# Side-chain replacements in a minibinder for phosphopantetheine adenylyltransferase

The target is phosphopantetheine adenylyltransferase from the Terrabacteria group.

Target sequence: MKACYPGTFDPITNGHLDIIERASRLFDEVVVLIMFNPRKTCLFNSEERKQMVIDSLKSIGNPQNVTVMIGSGLTVEFARKIGAAVIIRGIRAVSDYEYELGQATANMMLAHEIETAFLIAKPQYSFLSSSVCKEIALNGGDLLNLVPSQVEGPLKEKMAVVAENLKSVQGQI

Starting binder: MSKIEKFIKNFRALERAVKNPDAAEGLVQYMREYAKLIGMSEEEFEEAMERYARNPKSKEELREEARESLRKLREARRRR

The two are predicted to dock like this:
């Protein structure tokens, strides 16, 4: 059975990587789908995000049944095109579930043959998102074990530029 | 900077970044692993947790957070 794990991955976190590793044990094939959305401003472009995911897979043993793709438009249409029977989503909190249930219901209405499966975040990752990692990096905080090691440097570099711009604006007063 | 000071600084930074009240247990679990990674003993971890529990945020830190929240609200209203 083939599964699709969609997300922005801007950047990939150790929470995402944990879901990918667990999914690789549950399904015959896993496609990590990097969603491109022109209405959303991302810190990293889609090719950078794809490469970060690929590099991060090495830290979980580079499972042979995991591939990484970039896609746009409706996730359920991409899943249908690649022959995925399941869309995987991570759940960290009750508010995630409400949003994700709504999305899963809409996808089922569009393609009844495609199921949505939820994987529950491990407790130590239940707070973790790309946005939390960006905020930590923005404020010069410690990213230890929050992101894959190769992501830490690029994330700090980009957020250091953002932080410098904010200091310039704040210092004008 | 001591290991305990580094631990407390990082814990505060994560609490400021995390907005989800359901994530509190997960954050503590991460901080236990963080303590091990930076070489804290179990006694140092327990001391840091006790110090953090007694004073998770100072009165001035709470005031600064309130000022920041007001600035963000004012900025949002100006854009709309």
């Amino acid at each position: 059975m083939k599964a699709c794990y969609p997300g922005t991955f801007d950047p990939i976190t150790n929470g995402h990587l944990d879901i990918i590793e667990r999914a690789s044990r549950l399904f015959d094939e896993v496609v990590v789908l990097i969603m491109f959305n022109p209405r959303k401003t991302c810190l990293f472009n889609s090719e950078e995000r794809k490469q970060m995911v690929i590099d991060s897979l090495k830290s979980i043993g580079n499972p042979q049944n995991v591939t990484v793709m970039i896609g746009s438009g409706l996730t359920v249409e991409f899943a249908r095109k690649i022959g995925a029977a399941v869309i995987i989503r991570g759940i960290r909190a009750v508010s995630d579930y409400e949003y994700e249930l709504g999305q899963a219901t809409a996808n089922m209405m569009l393609a009844h043959e495609i199921e949505t499966a939820f994987l529950i975040a491990k407790p130590q990752y239940s707070f973790l998102s790309s946005s939390v990692c960006k905020e930590i990096a923005l404020n010069g905080g410690d990213l230890l074990n929050l992101v894959p090691s190769q992501v830490e440097g690029p994330l700090k570099e980009k957020m250091a530029v953002v932080a410098e711009n904010l200091k310039s604006v704040q210092g004008q007063i | 900077m001591s290991k305990i000071e580094k631990f407390i600084k990082n814990f505060r930074a994560l609490e400021r970044a995390v907005k989800n009240p359901d994530a509190a247990e997960g954050l503590v679990q991460y901080m236990r692993e963080y303590a091990k990674l930076i070489g804290m003993s179990e006694e140092e971890f327990e001391e840091a947790m006790e110090r953090y529990a007694r004073n998770p945020k100072s009165k001035e830190e709470l005031r600064e957070e309130a000022r920041e929240s007001l600035r963000k609200l004012r900025e949002a209203r100006r854009r709309r």

Every structure and binding effect described here is a computed prediction, not a measurement.

## Tyr34Val

The starting binder is our working design. Its Tyr34, in the second helix, hydrogen-bonds to target Asp142 and rests against Asp142 and Leu144. What does valine here do to target engagement?

It probably weakens it. Val34 only grazes Leu144, and new contacts from binder Asn10 to target Asp142 and binder Asn20 to target Val94 do not compensate. Valine likely lacks both the reach and the hydroxyl to serve Asp142.

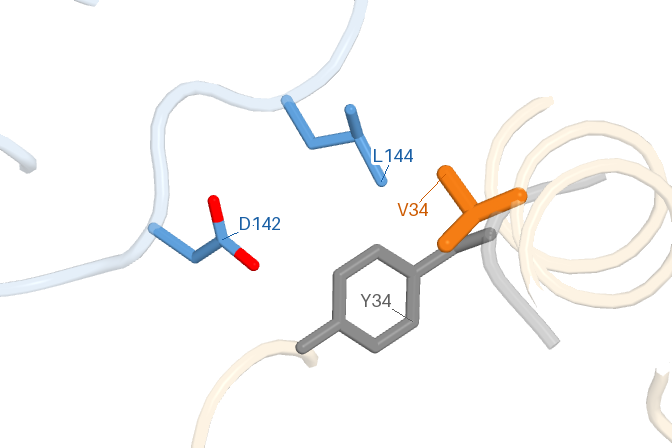
Tyr34Val beside target Asp142 and Leu144, with the old side chain gray, the new one orange and target residues blue. Only one of the repeated predictions is pictured each time, with dashes for its possible hydrogen bonds; the description keeps to bonds found in a majority of the models.

## Asp22Tyr and Leu37Phe

Both positions lie in the binder's second helix. Asp22 skims target Ala93 and Val94, while Leu37 sits against target Leu144 and Asn145. Does this doubly aromatic variant bind better than the working design?

No, it is predicted to be a poorer binder. Tyr22 only brushes Ala93, and Phe37 keeps Leu144 but loses Asn145, although binder Asn10 gains a backbone partner in target Asp142. The added bulk seems to buy little packing, but we cannot blame either replacement alone.

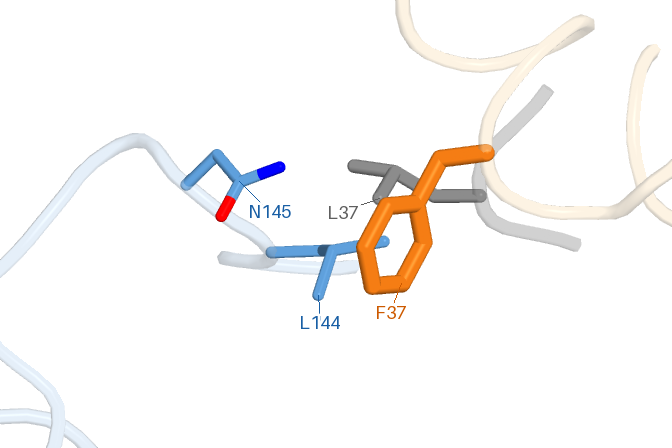
Leu37Phe with target Leu144 and Asn145.

## Arg16Val and Ala23Phe

Binder Arg16, in the first helix, has no stable target contact, and Ala23, in the second, touches target Phe127. Would dropping this variant mean missing a better binder?

No, it is expected to bind about the same. The binder shifts, Phe23 spreads across target Arg92, Ala93, Ser126 and Phe127, and Val16 grazes target Asn139. Binder Asn10 again hydrogen-bonds to the Asp142 backbone. More contact need not mean a better design.

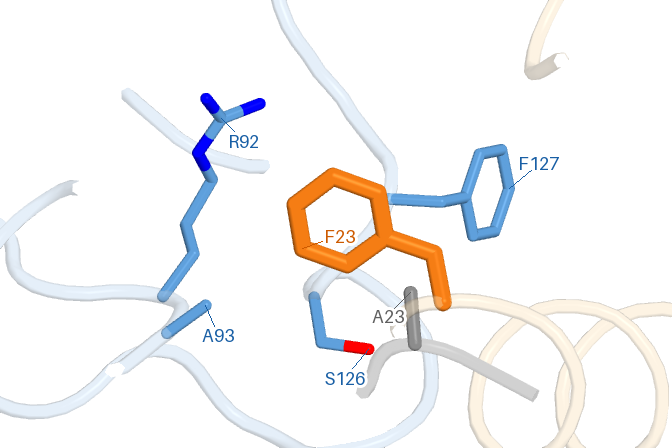
Ala23Phe with target Arg92, Ala93, Ser126 and Phe127.

## Tyr34Met

Return to binder Tyr34, the partner of target Asp142 and Leu144. Methionine is longer and more flexible than valine. Does it raise, lower or preserve binding?

It lowers predicted binding sharply, and no reliable bound arrangement emerges. Length alone appears insufficient, since methionine supplies neither tyrosine's flat ring nor its hydrogen-bond donor.

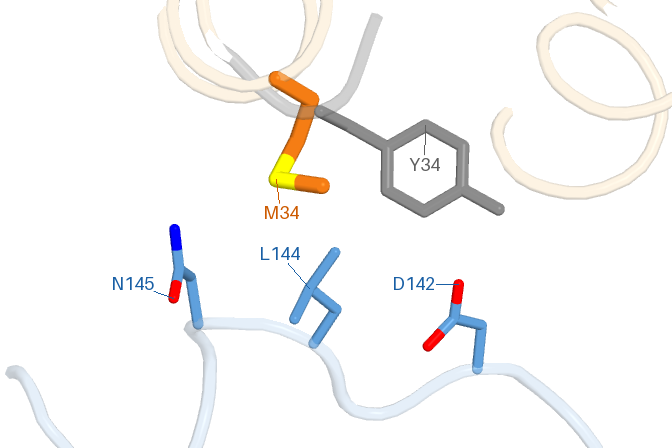
Tyr34Met with target Asp142, Leu144 and Asn145.

## Ala23Lys

Here a long, positively charged side chain replaces the binder methyl group that touches target Phe127. Does the binder become less sticky?

No, it is modelled as about equally sticky. Lys23 still meets Phe127 but brings its charge near target Arg92, also positive. Binder Asn10 and Arg16 gain hydrogen bonds to target Asp142 and Asn139, respectively, while binder Val18 loses target Val132. Gains and costs may cancel.

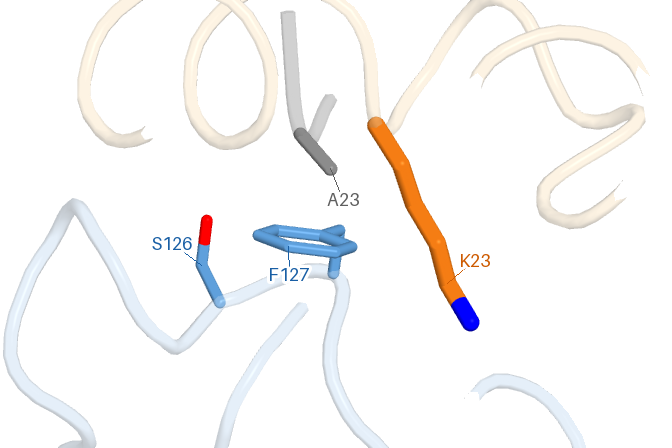
Ala23Lys with target Ser126 and Phe127.

## Tyr30Phe and Leu37Val

Binder Tyr30, in the second helix, lies against target Phe127, Asn145 and Leu146 and hydrogen-bonds to the Leu144 backbone. Binder Leu37 contacts Leu144 and Asn145. Would we prefer this variant to the working design?

No, the working design is predicted to bind far better, and the variant cannot be placed with confidence. It removes a hydroxyl and shortens a side chain facing the same target loop. Either change, or their combination, could be responsible.

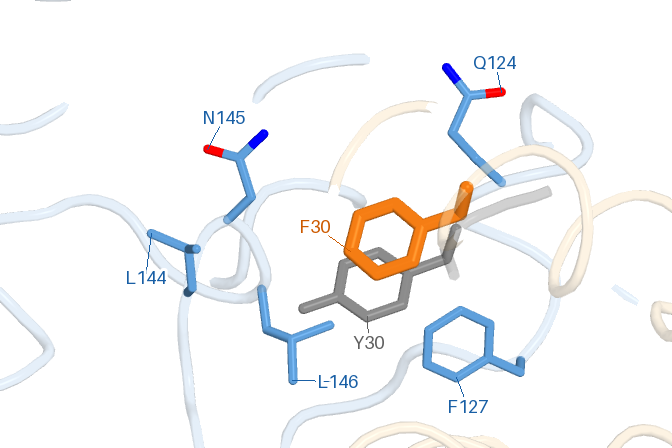
Tyr30Phe, laid onto the earlier design's pose, with target Gln124, Phe127, Leu144, Asn145 and Leu146.

## Tyr34Leu

Leucine offers a branched, nonpolar substitute for binder Tyr34, which packs against target Leu144 and hydrogen-bonds to Asp142. What happens to engagement?

It probably becomes much weaker, with no dependable binding mode. Valine, methionine and leucine all fall short, suggesting that hydrophobicity is not enough here. These variants cannot separate the value of the ring from that of the hydroxyl.

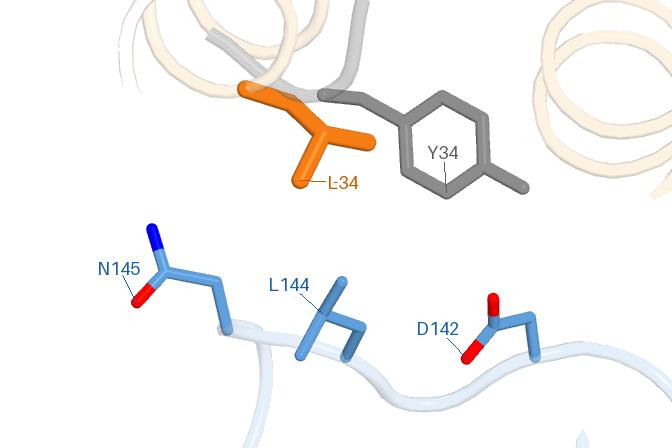
Tyr34Leu with target Asp142, Leu144 and Asn145.

## Ala23Ser

Serine adds just a hydroxyl to binder Ala23, beside target Phe127. Is this variant a better binder than the working design?

No, it is predicted to be far poorer, and its placement is uncertain. Serine favors helices less than alanine does, and its hydroxyl may lack a partner next to the ring. That is tentative, since the contacts do not show why serine should cost so much more than lysine.

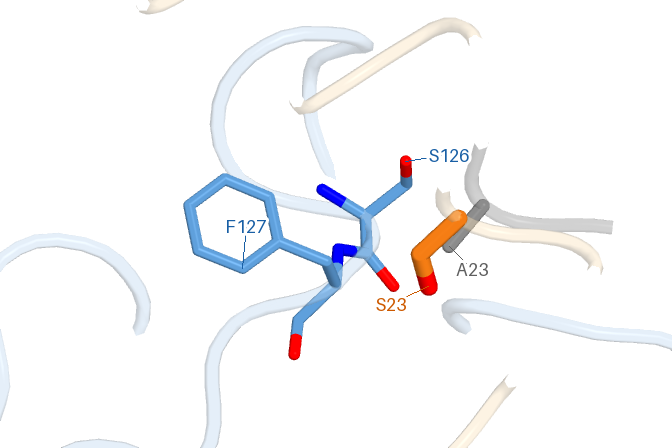
Ala23Ser, laid onto the earlier design's pose, with target Ser126 and Phe127.

## Leu27Ile

Binder Leu27, in the second helix, also leans on target Phe127. Isoleucine has the same atoms but branches nearer the backbone. Would we miss a better binder by skipping it?

Yes, it is predicted to bind better, and it becomes the working design. Ile27 still meets Phe127, while binder Ala17 loses its contact with target Ile136. The new shape may fit the ring better, though the contacts alone do not explain the gain.

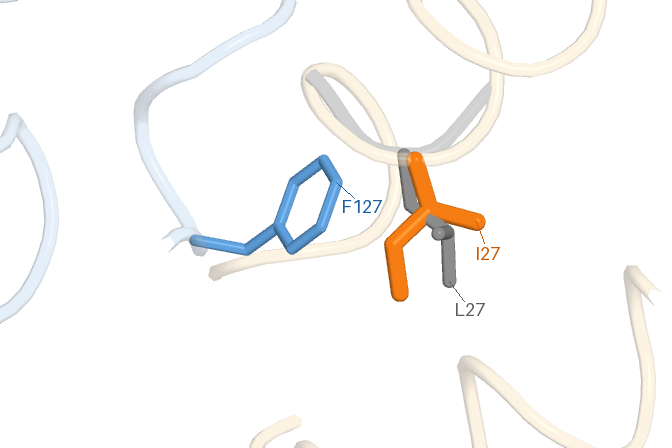
Leu27Ile with target Phe127.

## Asn10Met and Tyr30Phe

Binder Asn10, in the first helix, only brushes target Asp142. Binder Tyr30 now contacts target Gln124, Phe127, Asn145 and Leu146 and still hydrogen-bonds to the Leu144 backbone. Does this pair raise, lower or preserve binding?

It raises predicted binding, so both replacements join the working design. Met10 settles against Asp142 and Leu146, and Phe30 keeps the ring's packing without the hydrogen bond. Binder Leu14 reaches Leu146, and Ala17 regains Ile136.

Broader nonpolar packing may outweigh the lost bond, though neither replacement can claim the credit alone. Tyr30Phe also appeared in the much weaker variant with Leu37Val, so its context evidently matters.

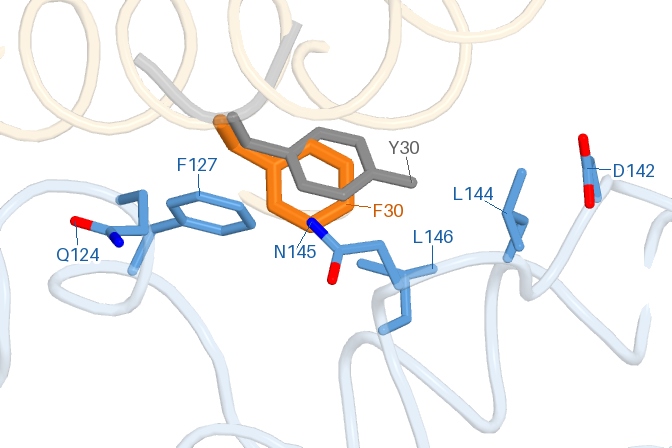
Tyr30Phe with target Gln124, Phe127, Asp142, Leu144, Asn145 and Leu146.

## Asn55Asp

Asn55 lies in a binder loop and makes no lasting contact with the target. Does a negative charge here make the binder less sticky?

No, it is modelled as stickier, and Asp55 enters the working design. It has no steady target contact either, and binder Met10 and Leu14 lose Leu146. The contacts offer no explanation, although an indirect effect on the binder's loop or overall charge is possible.

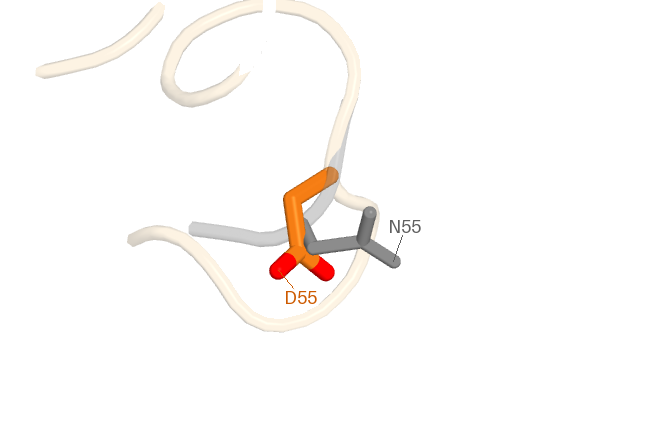
Asn55Asp, with no target residue close enough to be drawn.

## Leu37Ser

In the working design, binder Leu37 rests on target Asn145. Would a small, polar serine be preferred here?

No, neither is predicted to bind better, so leucine stays. Ser37 touches Leu144 and hydrogen-bonds to Asn145, and binder Glu33 gains a hydrogen bond to Asn145 involving the backbone. Polar contacts plausibly stand in for leucine's packing, an option that phenylalanine and valine side chains lack.

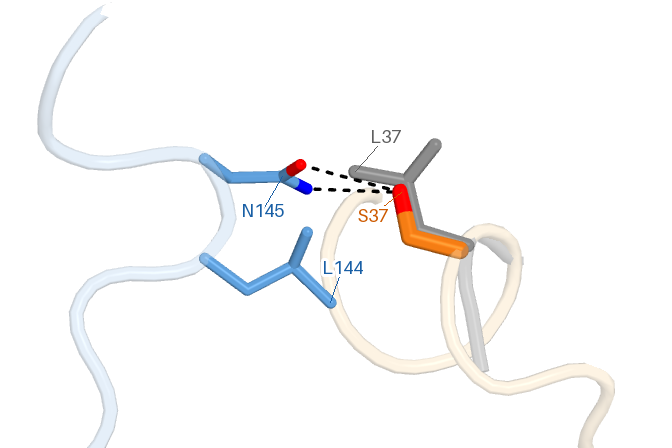
Leu37Ser with target Leu144 and Asn145.

## Arg12Lys

Binder Arg12, in the first helix, has no persistent target partner. What does lysine do to engagement?

It probably changes little, and Arg12 stays. Lys12 finds no partner either, and it keeps the positive charge, so the target likely sees much the same surface.

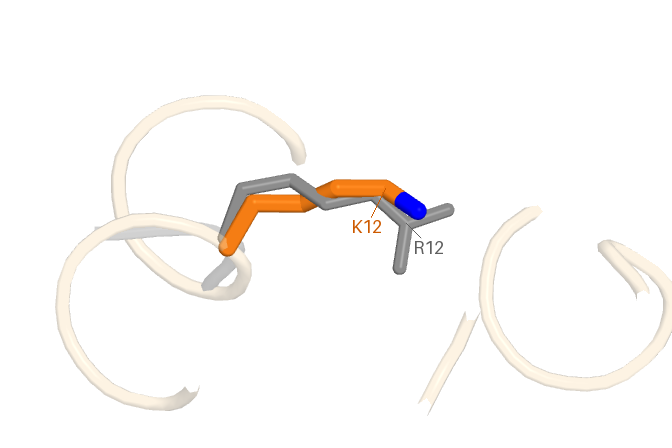
Arg12Lys, with no target residue close enough to be drawn.

## Ala23Lys revisited

The working design now carries Met10, Ile27, Phe30 and Asp55, and its Ala23 only skims target Val94 and Phe127. Does lysine make a better binder in this setting?

No, it is predicted to be far poorer, with no trustworthy bound structure. The same replacement was neutral in the starting binder. Perhaps the revised interface leaves lysine less freedom to avoid target Arg92, but we have no reliable contacts to confirm it.

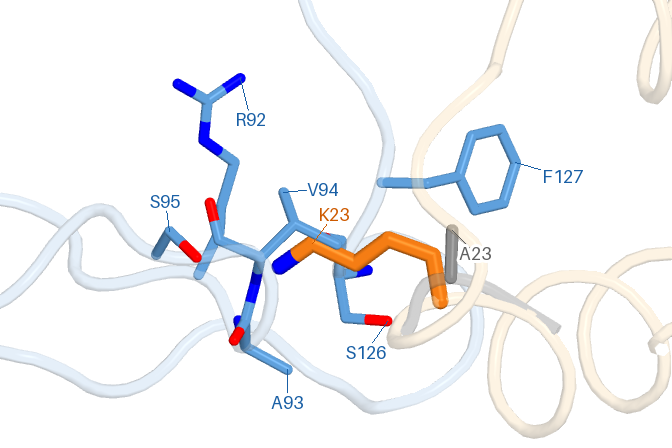
Ala23Lys, laid onto the earlier design's pose, with target Arg92, Ala93, Val94, Ser95, Ser126 and Phe127.

## Asp22Glu and Ala23Lys

Binder Asp22 grazes target Val94, and Ala23 grazes Val94 and Phe127. This variant places a longer acidic side chain beside the lysine. Would discarding it cost us a better binder?

No, predicted binding declines steeply, again without a convincing placement. Lys23 alone suffices for a large loss, so we learn only that Glu22 does not rescue it.

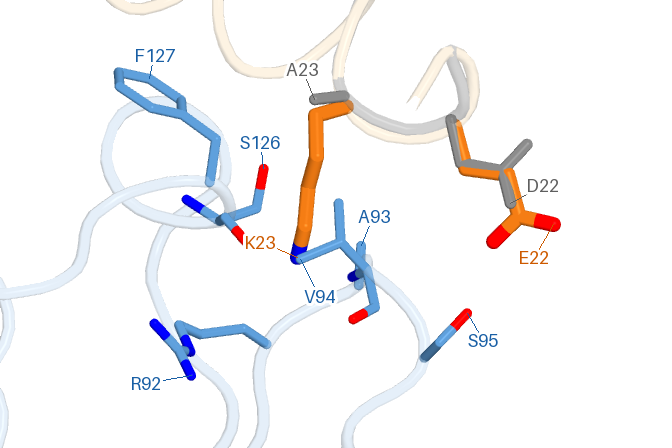
Ala23Lys and Asp22Glu, laid onto the earlier design's pose, with target Arg92, Ala93, Val94, Ser95, Ser126 and Phe127.

## Gln29Leu

Binder Gln29, in the second helix, lies against target Pro123 and Gln124. Does nonpolar leucine raise, lower or preserve binding?

It roughly preserves predicted binding, and Gln29 stays. Leu29 keeps both contacts, and binder Met10 regains target Leu146. The position seems to contribute through packing that either side chain can supply.

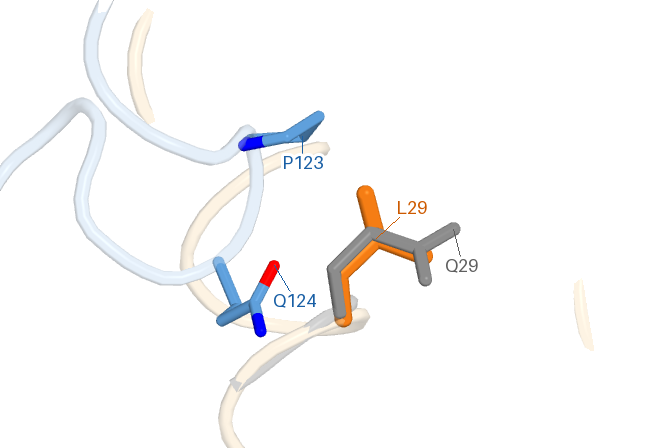
Gln29Leu with target Pro123 and Gln124.

## What this target wants from a binder

The best design combines Asn10Met, Leu27Ile, Tyr30Phe and Asn55Asp. It is predicted to bind far better than the starting binder, through a confidently modelled interface.

Final binder: MSKIEKFIKMFRALERAVKNPDAAEGIVQFMREYAKLIGMSEEEFEEAMERYARDPKSKEELREEARESLRKLREARRRR

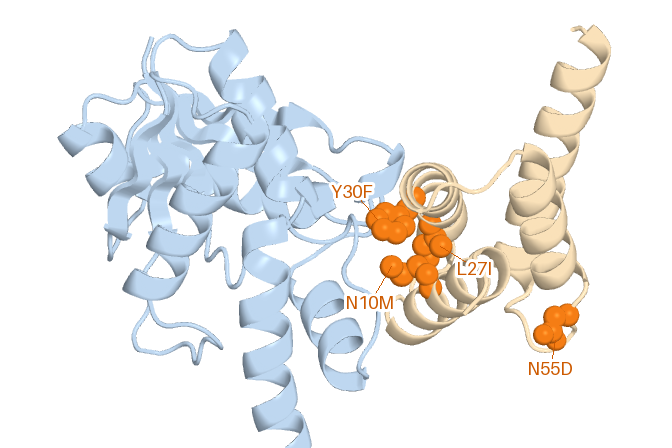
The final complex, with the target pale blue, the binder pale orange and side chains that differ from the start as orange spheres.

The predictions favor nonpolar side chains around target Phe127, supplied by binder Leu14, Val18, Ile27 and Phe30. Binder Leu14, Ala17 and Val18 also cover the target helix bearing Val132, Glu135 and Ile136.

Along the target loop from Asp142 to Leu146, they favor binder Tyr34, whose ring and hydrogen bond to Asp142 no tested aliphatic residue replaces. Met10 and Phe30 are favored as a pair. Away from the interface, Asp55 is favored for reasons that remain unclear.

The binder's edge is more permissive, accepting glutamine or leucine at 29 and leucine or serine at 37. The predictions argue against serine at binder position 23, against lysine there in the improved design, and against the pairs Asp22Tyr with Leu37Phe and Tyr30Phe with Leu37Val. They favor keeping Ala23, and rechecking any tolerated replacement once the rest of the binder changes.